# Nanobody design against a CapD-like domain protein

The target is a bacterial polysaccharide biosynthesis protein containing a CapD-like domain.

Target sequence: MLNNRNILITGGTGSFGKKFTEFILKKYSPERIIIFSRDEYKQSEMAKVFSPSEYPVRYFLGDIRDKDRLYRAFEGIDYVVHAAALKQVPALEYNL

Starting nanobody, numbered sequentially along the chain: EVQLVESGGGLVQAGGSLRLSCVASGITIENNWMAWYRQPPGNERDWVATIGKNITNYADSVKGRFTVSRDNAKNTLYLQMNSLEPEDTATYYCWDHFDRIWGQGTLVTVSS

In silico complex, binder last:
């Protein structure tokens, strides 16, 4: 399903976004995972674990309320995951 | 000048084993996001297995039977294939995700 796909995760530096990124990398072979979030420090910390030089993960600084930035981030994206909207239902993501 | 060269393919009976090798030159493969793909006759290339720095991952159809590994000293990627089935018949390709480089492929034929 996600093999060779471009995936964008909004709010992706939170705990759910990091675990979902790890889940994708362990279950699929994505073309690229784009972490779209506004916190540069959290992106820097996440990049130490999922380095762009070692994993197909890329980091875009932006705010989901900035429509122009969001539209540019959507170019070539197959799937969008709104991690901030999903943080209230983490049990559903881990009931395998 | 960057090359990936697969070898180890051949004819094998169902239930048998083969070990494929992918030797890299012009790049160092340590920690790279690399994969094995296969192309069955008349079909598209399908993902088989991926190896990254701290992750190995497999397609459901090969999980438990195939193992991807690498030897950094030899700059070589391996695919150990056990319990081979006729459906595993394909040309197997090594893929370097970041350099966008395919190997030439090695043919595996599994006879019943």
């Amino acid at each position: 399903m996600l093999n060779n796909r471009n995936i964008l995760i909004t709010g992706g530096t939170g705990s759910f976004g990091k675990k979902f990124t790890e889940f994708i990398l362990k279950k699929y072979s994505p073309e690229r995972i784009i972490i779209f979030s506004r916190d540069e420090y959290k992106q820097s910390e996440m990049a130490k674990v999922f380095s762009p030089s070692e994993y197909p993960v890329r980091y875009f600084l932006g705010d989901i309320r900035d429509k122009d930035r969001l539209y540019r981030a959507f170019e070539g994206i197959d799937y969008v995951v709104h991690a901030a909207a999903l943080k209230q239902v983490p049990a559903l993501e881990y009931n395998l | 000048e960057v090359q990936l060269v697969e070898s180890g393919g051949g004819l094998v009976q169902a239930g048998g084993s083969l070990r494929l090798s992918c030797v890299a030159s012009g790049i160092t493969i340590e920690n790279n996001w690399m994969a094995w793909y296969r192309q069955p006759p008349g079909n598209e290339r399908d993902w088989v297995a991926t190896i990254g720095k701290n992750i190995t991952n497999y397609a459901d159809s090969v999980k438990g039977r195939f193992t991807v590994s690498r030897d950094n000293a030899k700059n070589t990627l391996y695919l150990q294939m056990n319990s081979l089935e006729p459906e595993d018949t394909a040309t197997y390709y090594c893929w370097d995700h970041f350099d966008r480089i395919w190997g030439q492929g090695t043919l595996v034929t599994v006879s019943s």

All structures and outcomes here come from computation, and none has been measured.

## 1. W33F and F98R

Binder W33 in CDR1 rests on target L25, Y55 and P56, while F98 in CDR3 lies against target S53, E54 and Y55. W33F with F98R: predicted binding deteriorates versus the starting design, which remains the parent, the best design so far. The variant has no reliable placement, perhaps because both replacements reduce aromatic surface.

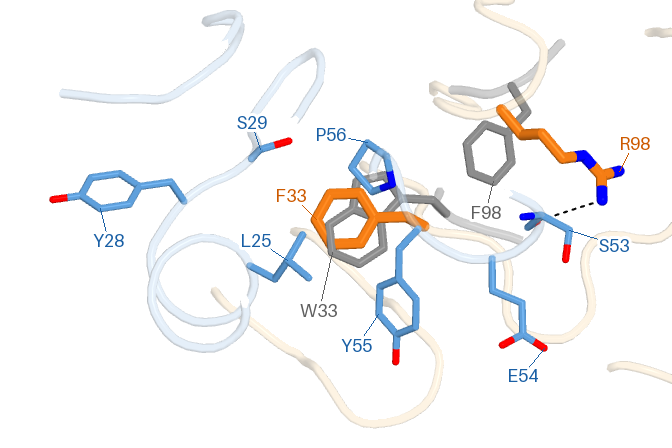
W33F and F98R near target L25, S53, E54, Y55 and P56, with old side chains gray, new ones orange and target residues blue. The close-ups each come from a single predicted structure, whose polar contacts are dashed; the description keeps to bonds found in a majority of the models.

## 2. T50N and I55R

Consider T50N and I55R in CDR2, where T50 hydrogen-bonds to target S29 and I55 leans on target L25 and K26. Predicted affinity falls far below the parent's. No dependable complex emerges. Arginine may be repelled by target K26, though either replacement could be responsible.

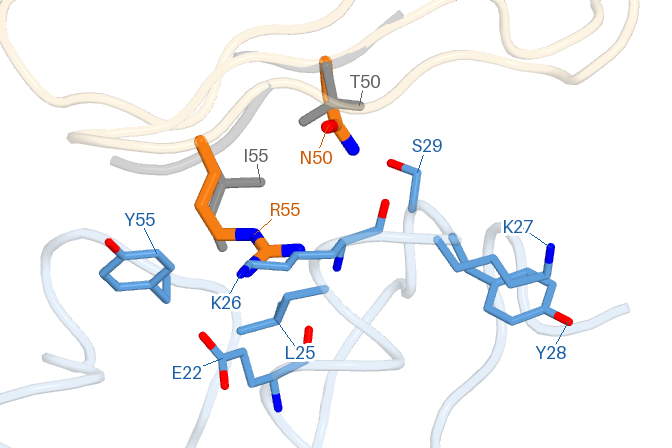
I55R and T50N laid onto the parent's pose, near target L25, K26 and S29.

## 3. W33M and N54M

W33M replaces the binder ring covering target L25, Y55 and P56, and N54M changes a CDR2 residue that grazes target Y55. Relative to the parent, the pair makes the modelled interaction much weaker. The binding geometry is uncertain. Flexible methionine may be a poor substitute for a broad, rigid ring.

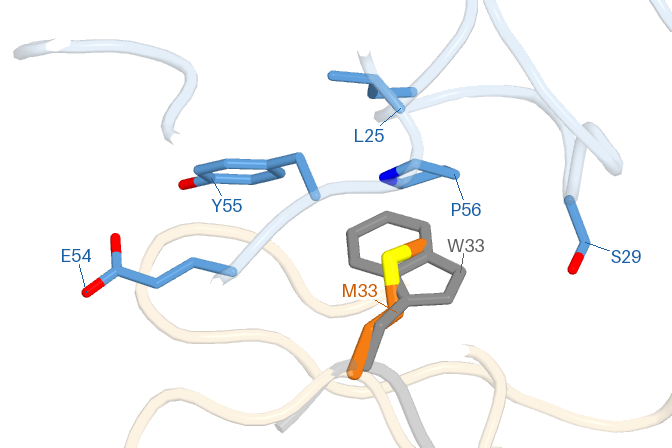
W33M beside target L25, Y55 and P56.

## 4. F98W and R100Y

In CDR3, F98W enlarges the ring touching target S53, E54 and Y55. R100Y removes an arginine that pairs with target E31 but sits near the like charge of target R32. For predicted binding, the combination is harmful, and the parent stays. The variant cannot be placed with confidence; losing the salt bridge is one possible cause.

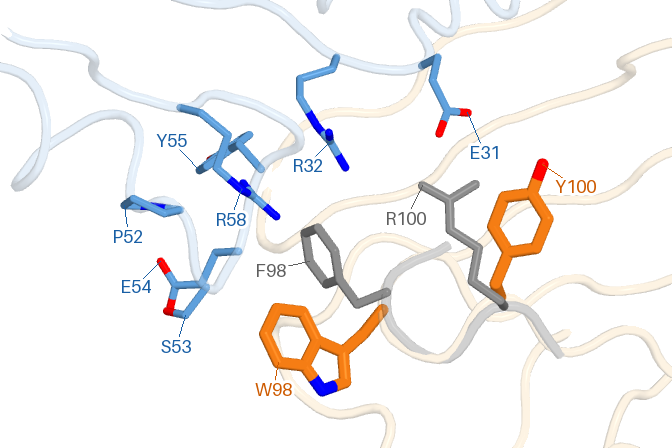
F98W and R100Y overlaid on the parent's pose, near target E31, R32, S53 and E54.

## 5. N32R

Binder N32 in CDR1 has no lasting contact with the target. If N32R goes ahead, the parent is expected to be outperformed, so this variant becomes the new parent. The arginine finds no steady partner either, and the contacts leave the gain unexplained.

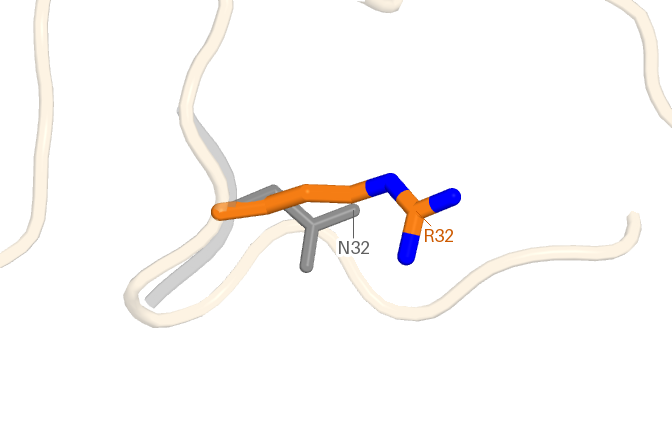
N32R, with no target residue close enough to draw.

## 6. N54K and I55Y

In CDR2, N54 brushes target Y55, and I55 sits on the target helix at L25 and K26. N54K with I55Y: computed binding improves over the parent, and both carry forward.

Binder K54 still only grazes target Y55. The new tyrosine keeps the helix contacts, reaches target Y55 and hydrogen-bonds to target E22. Binder T50 and N57 also gain packing against target S29 and Y28, respectively. A ring with a polar tip plausibly suits this nonpolar patch with its acidic edge, although neither replacement is tested alone.

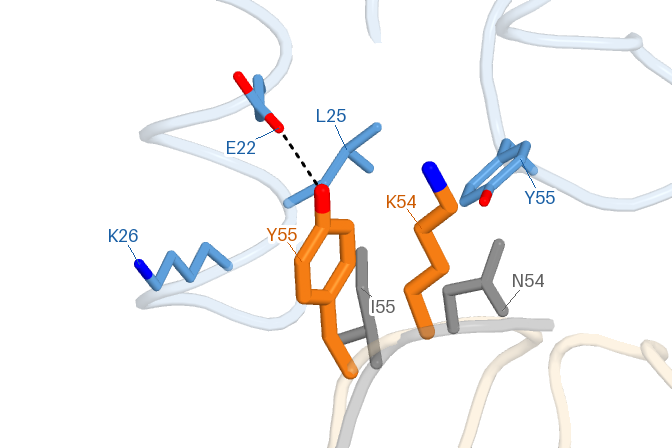
I55Y and N54K beside target E22, L25, K26 and Y55.

## 7. T56P

Consider T56P, at a CDR2 position in light contact with target K26. Relative to the parent, predicted affinity is sharply lowered. No trustworthy pose results. Proline restricts the backbone and removes its amide hydrogen, so it may distort the segment carrying binder Y55 and N57.

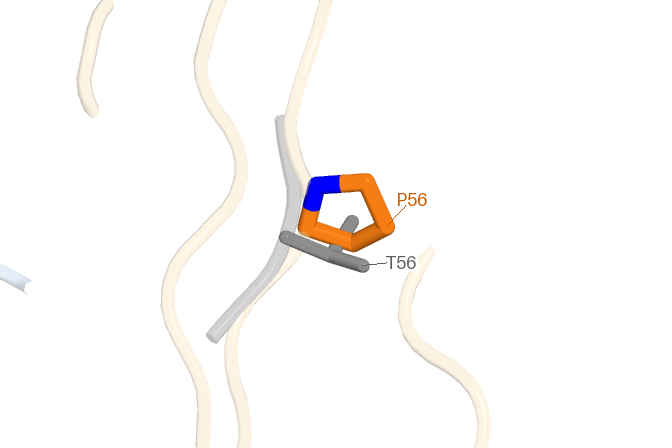
T56P, with no target residue near enough to show.

## 8. Y55G

Y55G strips away the binder side chain that bonds to target E22 and covers target L25, K26 and Y55. Relative to the parent, it makes the predicted interaction far weaker. The complex is left ill defined, probably because glycine offers no side-chain packing and loosens the loop.

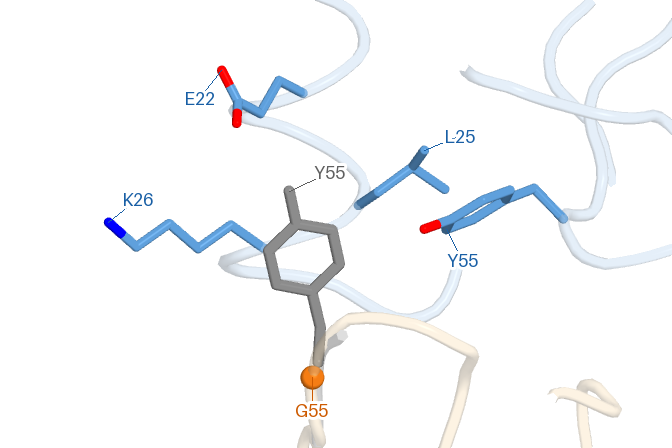
Binder Y55G laid onto the parent's pose, facing target E22, L25, K26 and Y55.

## 9. F98W

In the current parent, binder F98 no longer touches the target steadily. For modelled binding, F98W alone is beneficial, and it is kept.

The tryptophan lies against target P52, S53 and R58. Elsewhere, binder K54 gains a salt bridge to target E22, and binder H97 trades packing on target E31 for a hydrogen bond to target R58. The gain may come from the ring's contacts or from these wider shifts. The loss in variant 4 may therefore reflect R100Y or the different parent.

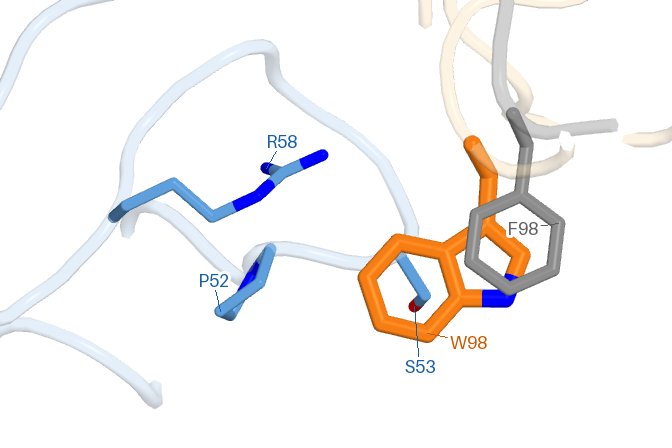
F98W against target P52, S53 and R58.

## 10. N31K

Binder N31 in CDR1 rests against target E54. If N31K goes ahead, the parent is predicted to be roughly matched, and the replacement is not adopted. Lysine touches the same glutamate without forming a salt bridge, which may be why its charge adds little. Binder K53 picks up contact with target Y55.

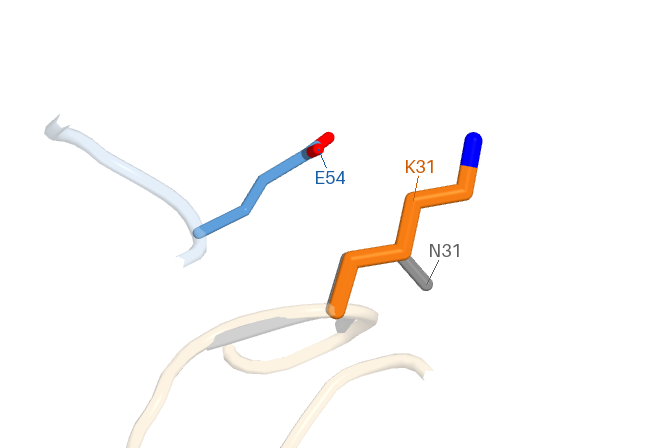
N31K next to target E54.

## 11. N57Y

Binder N57 in CDR2 hydrogen-bonds to the backbone of target L25, K26 and Y28 and nestles against target K27 and Y28. N57Y: predicted binding deteriorates severely versus the parent. No convincing arrangement is found. Tyrosine is probably too bulky for this close approach to the end of the target helix.

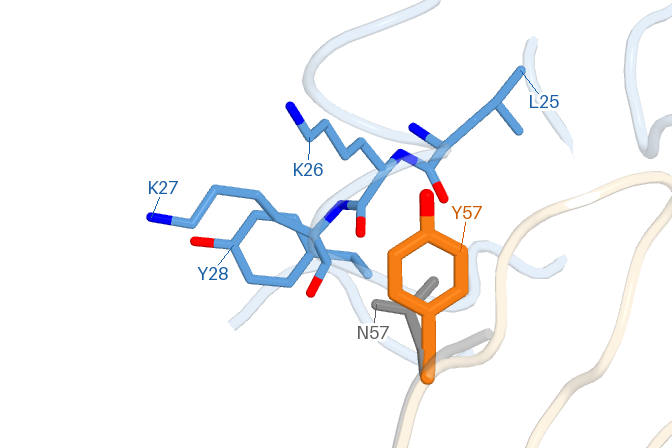
N57Y superimposed on the parent's pose, beside target L25, K26, K27 and Y28.

## 12. N31D and Y55N

Consider N31D and Y55N, which alter the binder's contact with target E54 and its ring on target E22, L25, K26 and Y55. Computed affinity drops far below the parent's. The new contacts cannot be assigned reliably. Aspartate may repel target E54, and small, polar asparagine is unlikely to replace the ring's packing.

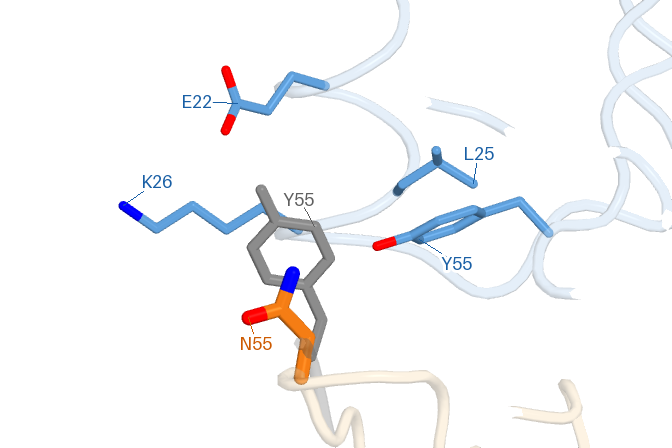
Binder Y55N overlaid on the parent's pose, near target E22, L25, K26 and Y55.

## 13. Y55R and W98F

Y55R replaces the binder tyrosine on the target helix, while W98F shrinks the ring touching target P52, S53 and R58. Relative to the parent, they make the expected interaction much weaker. The pose is unresolved. W98F undoes an earlier gain, and arginine may again sit badly near target L25 and K26, but their shares cannot be separated.

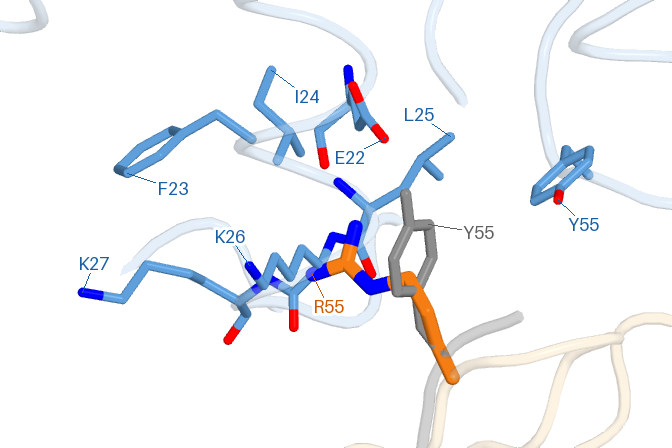
Binder Y55R laid onto the parent's pose, alongside target E22 through K27 and Y55.

## 14. Y55Q

Y55Q changes only the binder tyrosine that spans target E22, L25, K26 and Y55. For predicted binding, it is very harmful, and the parent stands. There is no credible docking geometry. Glutamine can donate a hydrogen bond, so its poor showing suggests that this position depends on nonpolar bulk.

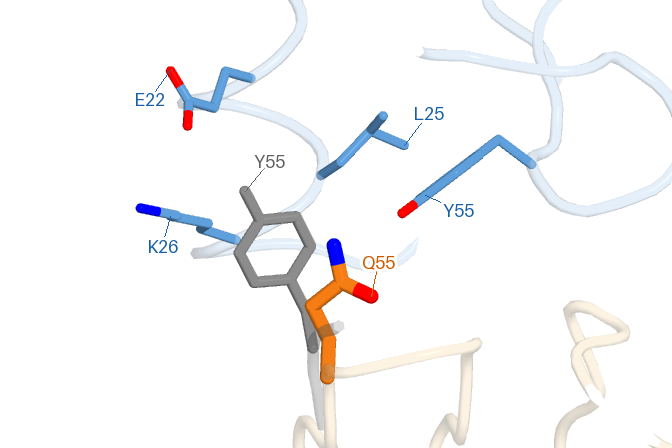
Binder Y55Q near target E22, L25, K26 and Y55.

## 15. N57V and D99R

Binder N57 bonds to the target backbone at the helix end, whereas D99 in CDR3 has no persistent target contact. If N57V and D99R go ahead, the parent is expected to be outperformed, and both are retained.

Valine gives up the hydrogen bonds but stays against target K27 and Y28, suggesting that a compact fit is enough here. Binder R99 finds no steady partner, and binder R100 now approaches the like charge of target R58. These contacts do not reveal which replacement brings the gain.

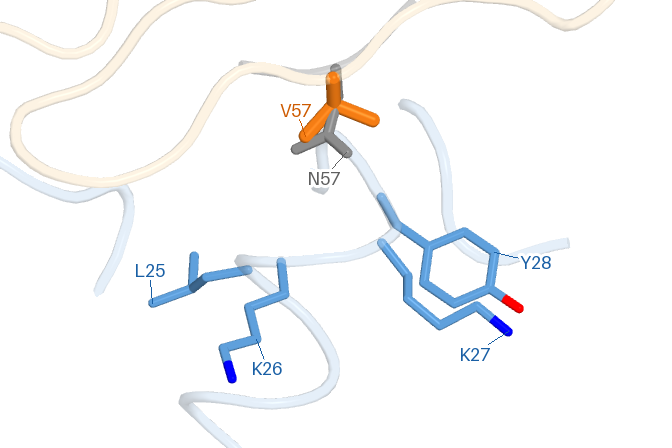
N57V beside target L25, K26, K27 and Y28.

## 16. R32Q and K53R

Binder R32 now skims target S53 and E54, and K53 in CDR2 lies along target E54 in a salt bridge. R32Q with K53R: modelled binding deteriorates greatly versus the parent. The variant lacks a dependable pose. Removing the previously helpful arginine could matter, as could a bulkier charged group at binder position 53.

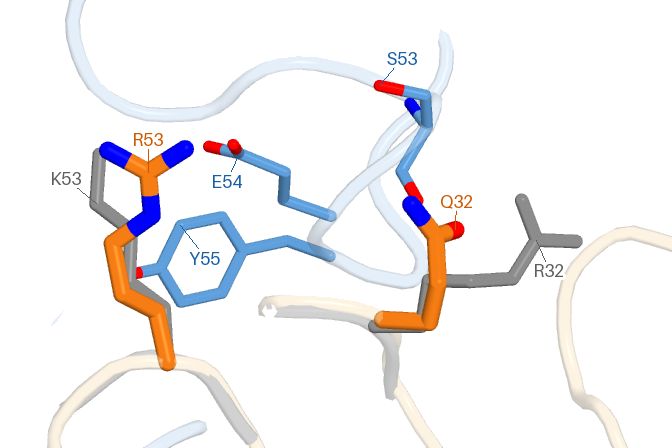
K53R and R32Q superimposed on the parent's pose, near target S53, E54 and Y55.

## 17. W98L

Consider W98L, which removes the binder ring lying on target P52, S53 and R58. Predicted affinity is about level with the parent's, so tryptophan stays. Leucine touches only target S53, and binder R100 is no longer close to target R58. Reduced repulsion may offset the lost packing, or that packing may contribute little.

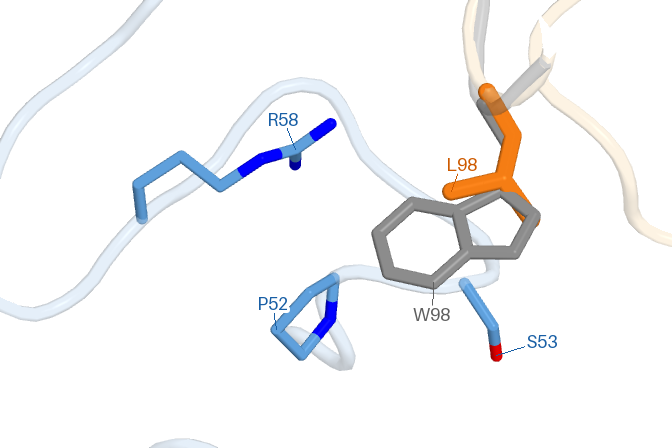
W98L beside target P52, S53 and R58.

## 18. W33I and W98H

W33I replaces the binder tryptophan on target L25, Y55 and P56, and W98H replaces the one on target P52, S53 and R58. Relative to the parent, the pair makes the computed interaction far weaker, and neither is kept. No reliable complex is obtained. Since binder position 98 tolerates leucine, W33I is a plausible cause, though the more polar histidine may also hurt.

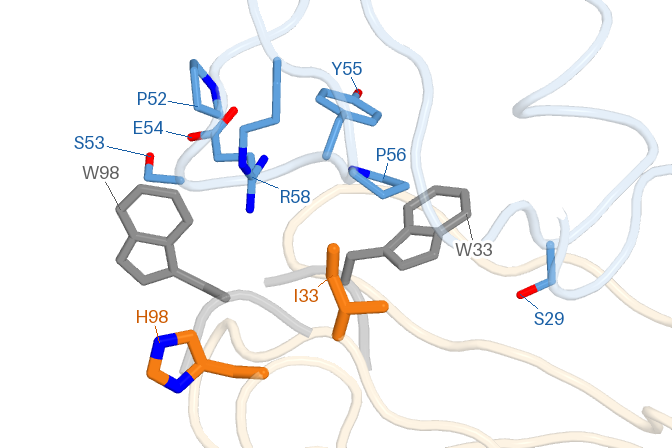
W33I and W98H near target P52, S53, Y55, P56 and R58.

## The final design and what the target favors

The best design overall is variant 15, which carries N32R, N54K, I55Y, N57V, F98W and D99R. It is predicted to bind far better than the start, with a confidently modelled interface.

Final sequence: EVQLVESGGGLVQAGGSLRLSCVASGITIENRWMAWYRQPPGNERDWVATIGKKYTVYADSVKGRFTVSRDNAKNTLYLQMNSLEPEDTATYYCWDHWRRIWGQGTLVTVSS

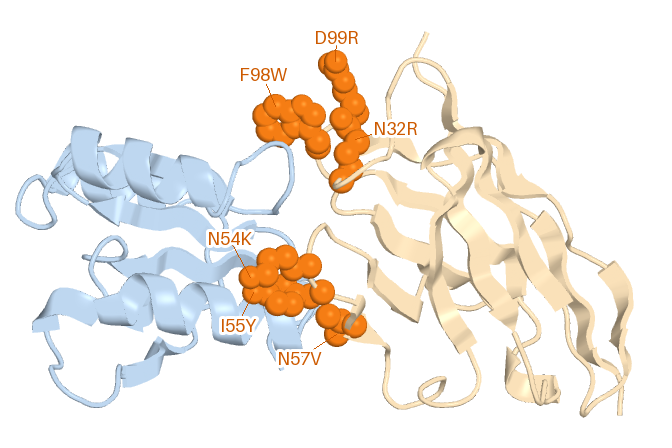
The final complex, with the target pale blue, the binder pale orange and side chains that differ from the start as orange spheres.

The predictions favor aromatic packing around target L25 and Y55, supplied by binder W33 and Y55. The evidence is firmest for the binder tyrosine, which also bonds to target E22. Every variant lacking W33 fares worse, but each carries a second replacement. Binder position 57 suits a compact residue such as valine or asparagine, and position 98 accepts tryptophan or leucine.

Around this core, binder K53, K54 and R100 pair with target E54, E22 and E31, respectively. Binder R32 helps for unclear reasons, while extra positive charge at binder position 31 brings no clear benefit. Framework Y37 and W47, together with binder T50, contact target N3, N4 and S29, though none is tested alone.

In the binder, the predictions argue against glycine or flexible polar side chains at 55, proline at 56, a bulky ring at 57 and, less certainly, a smaller residue at 33.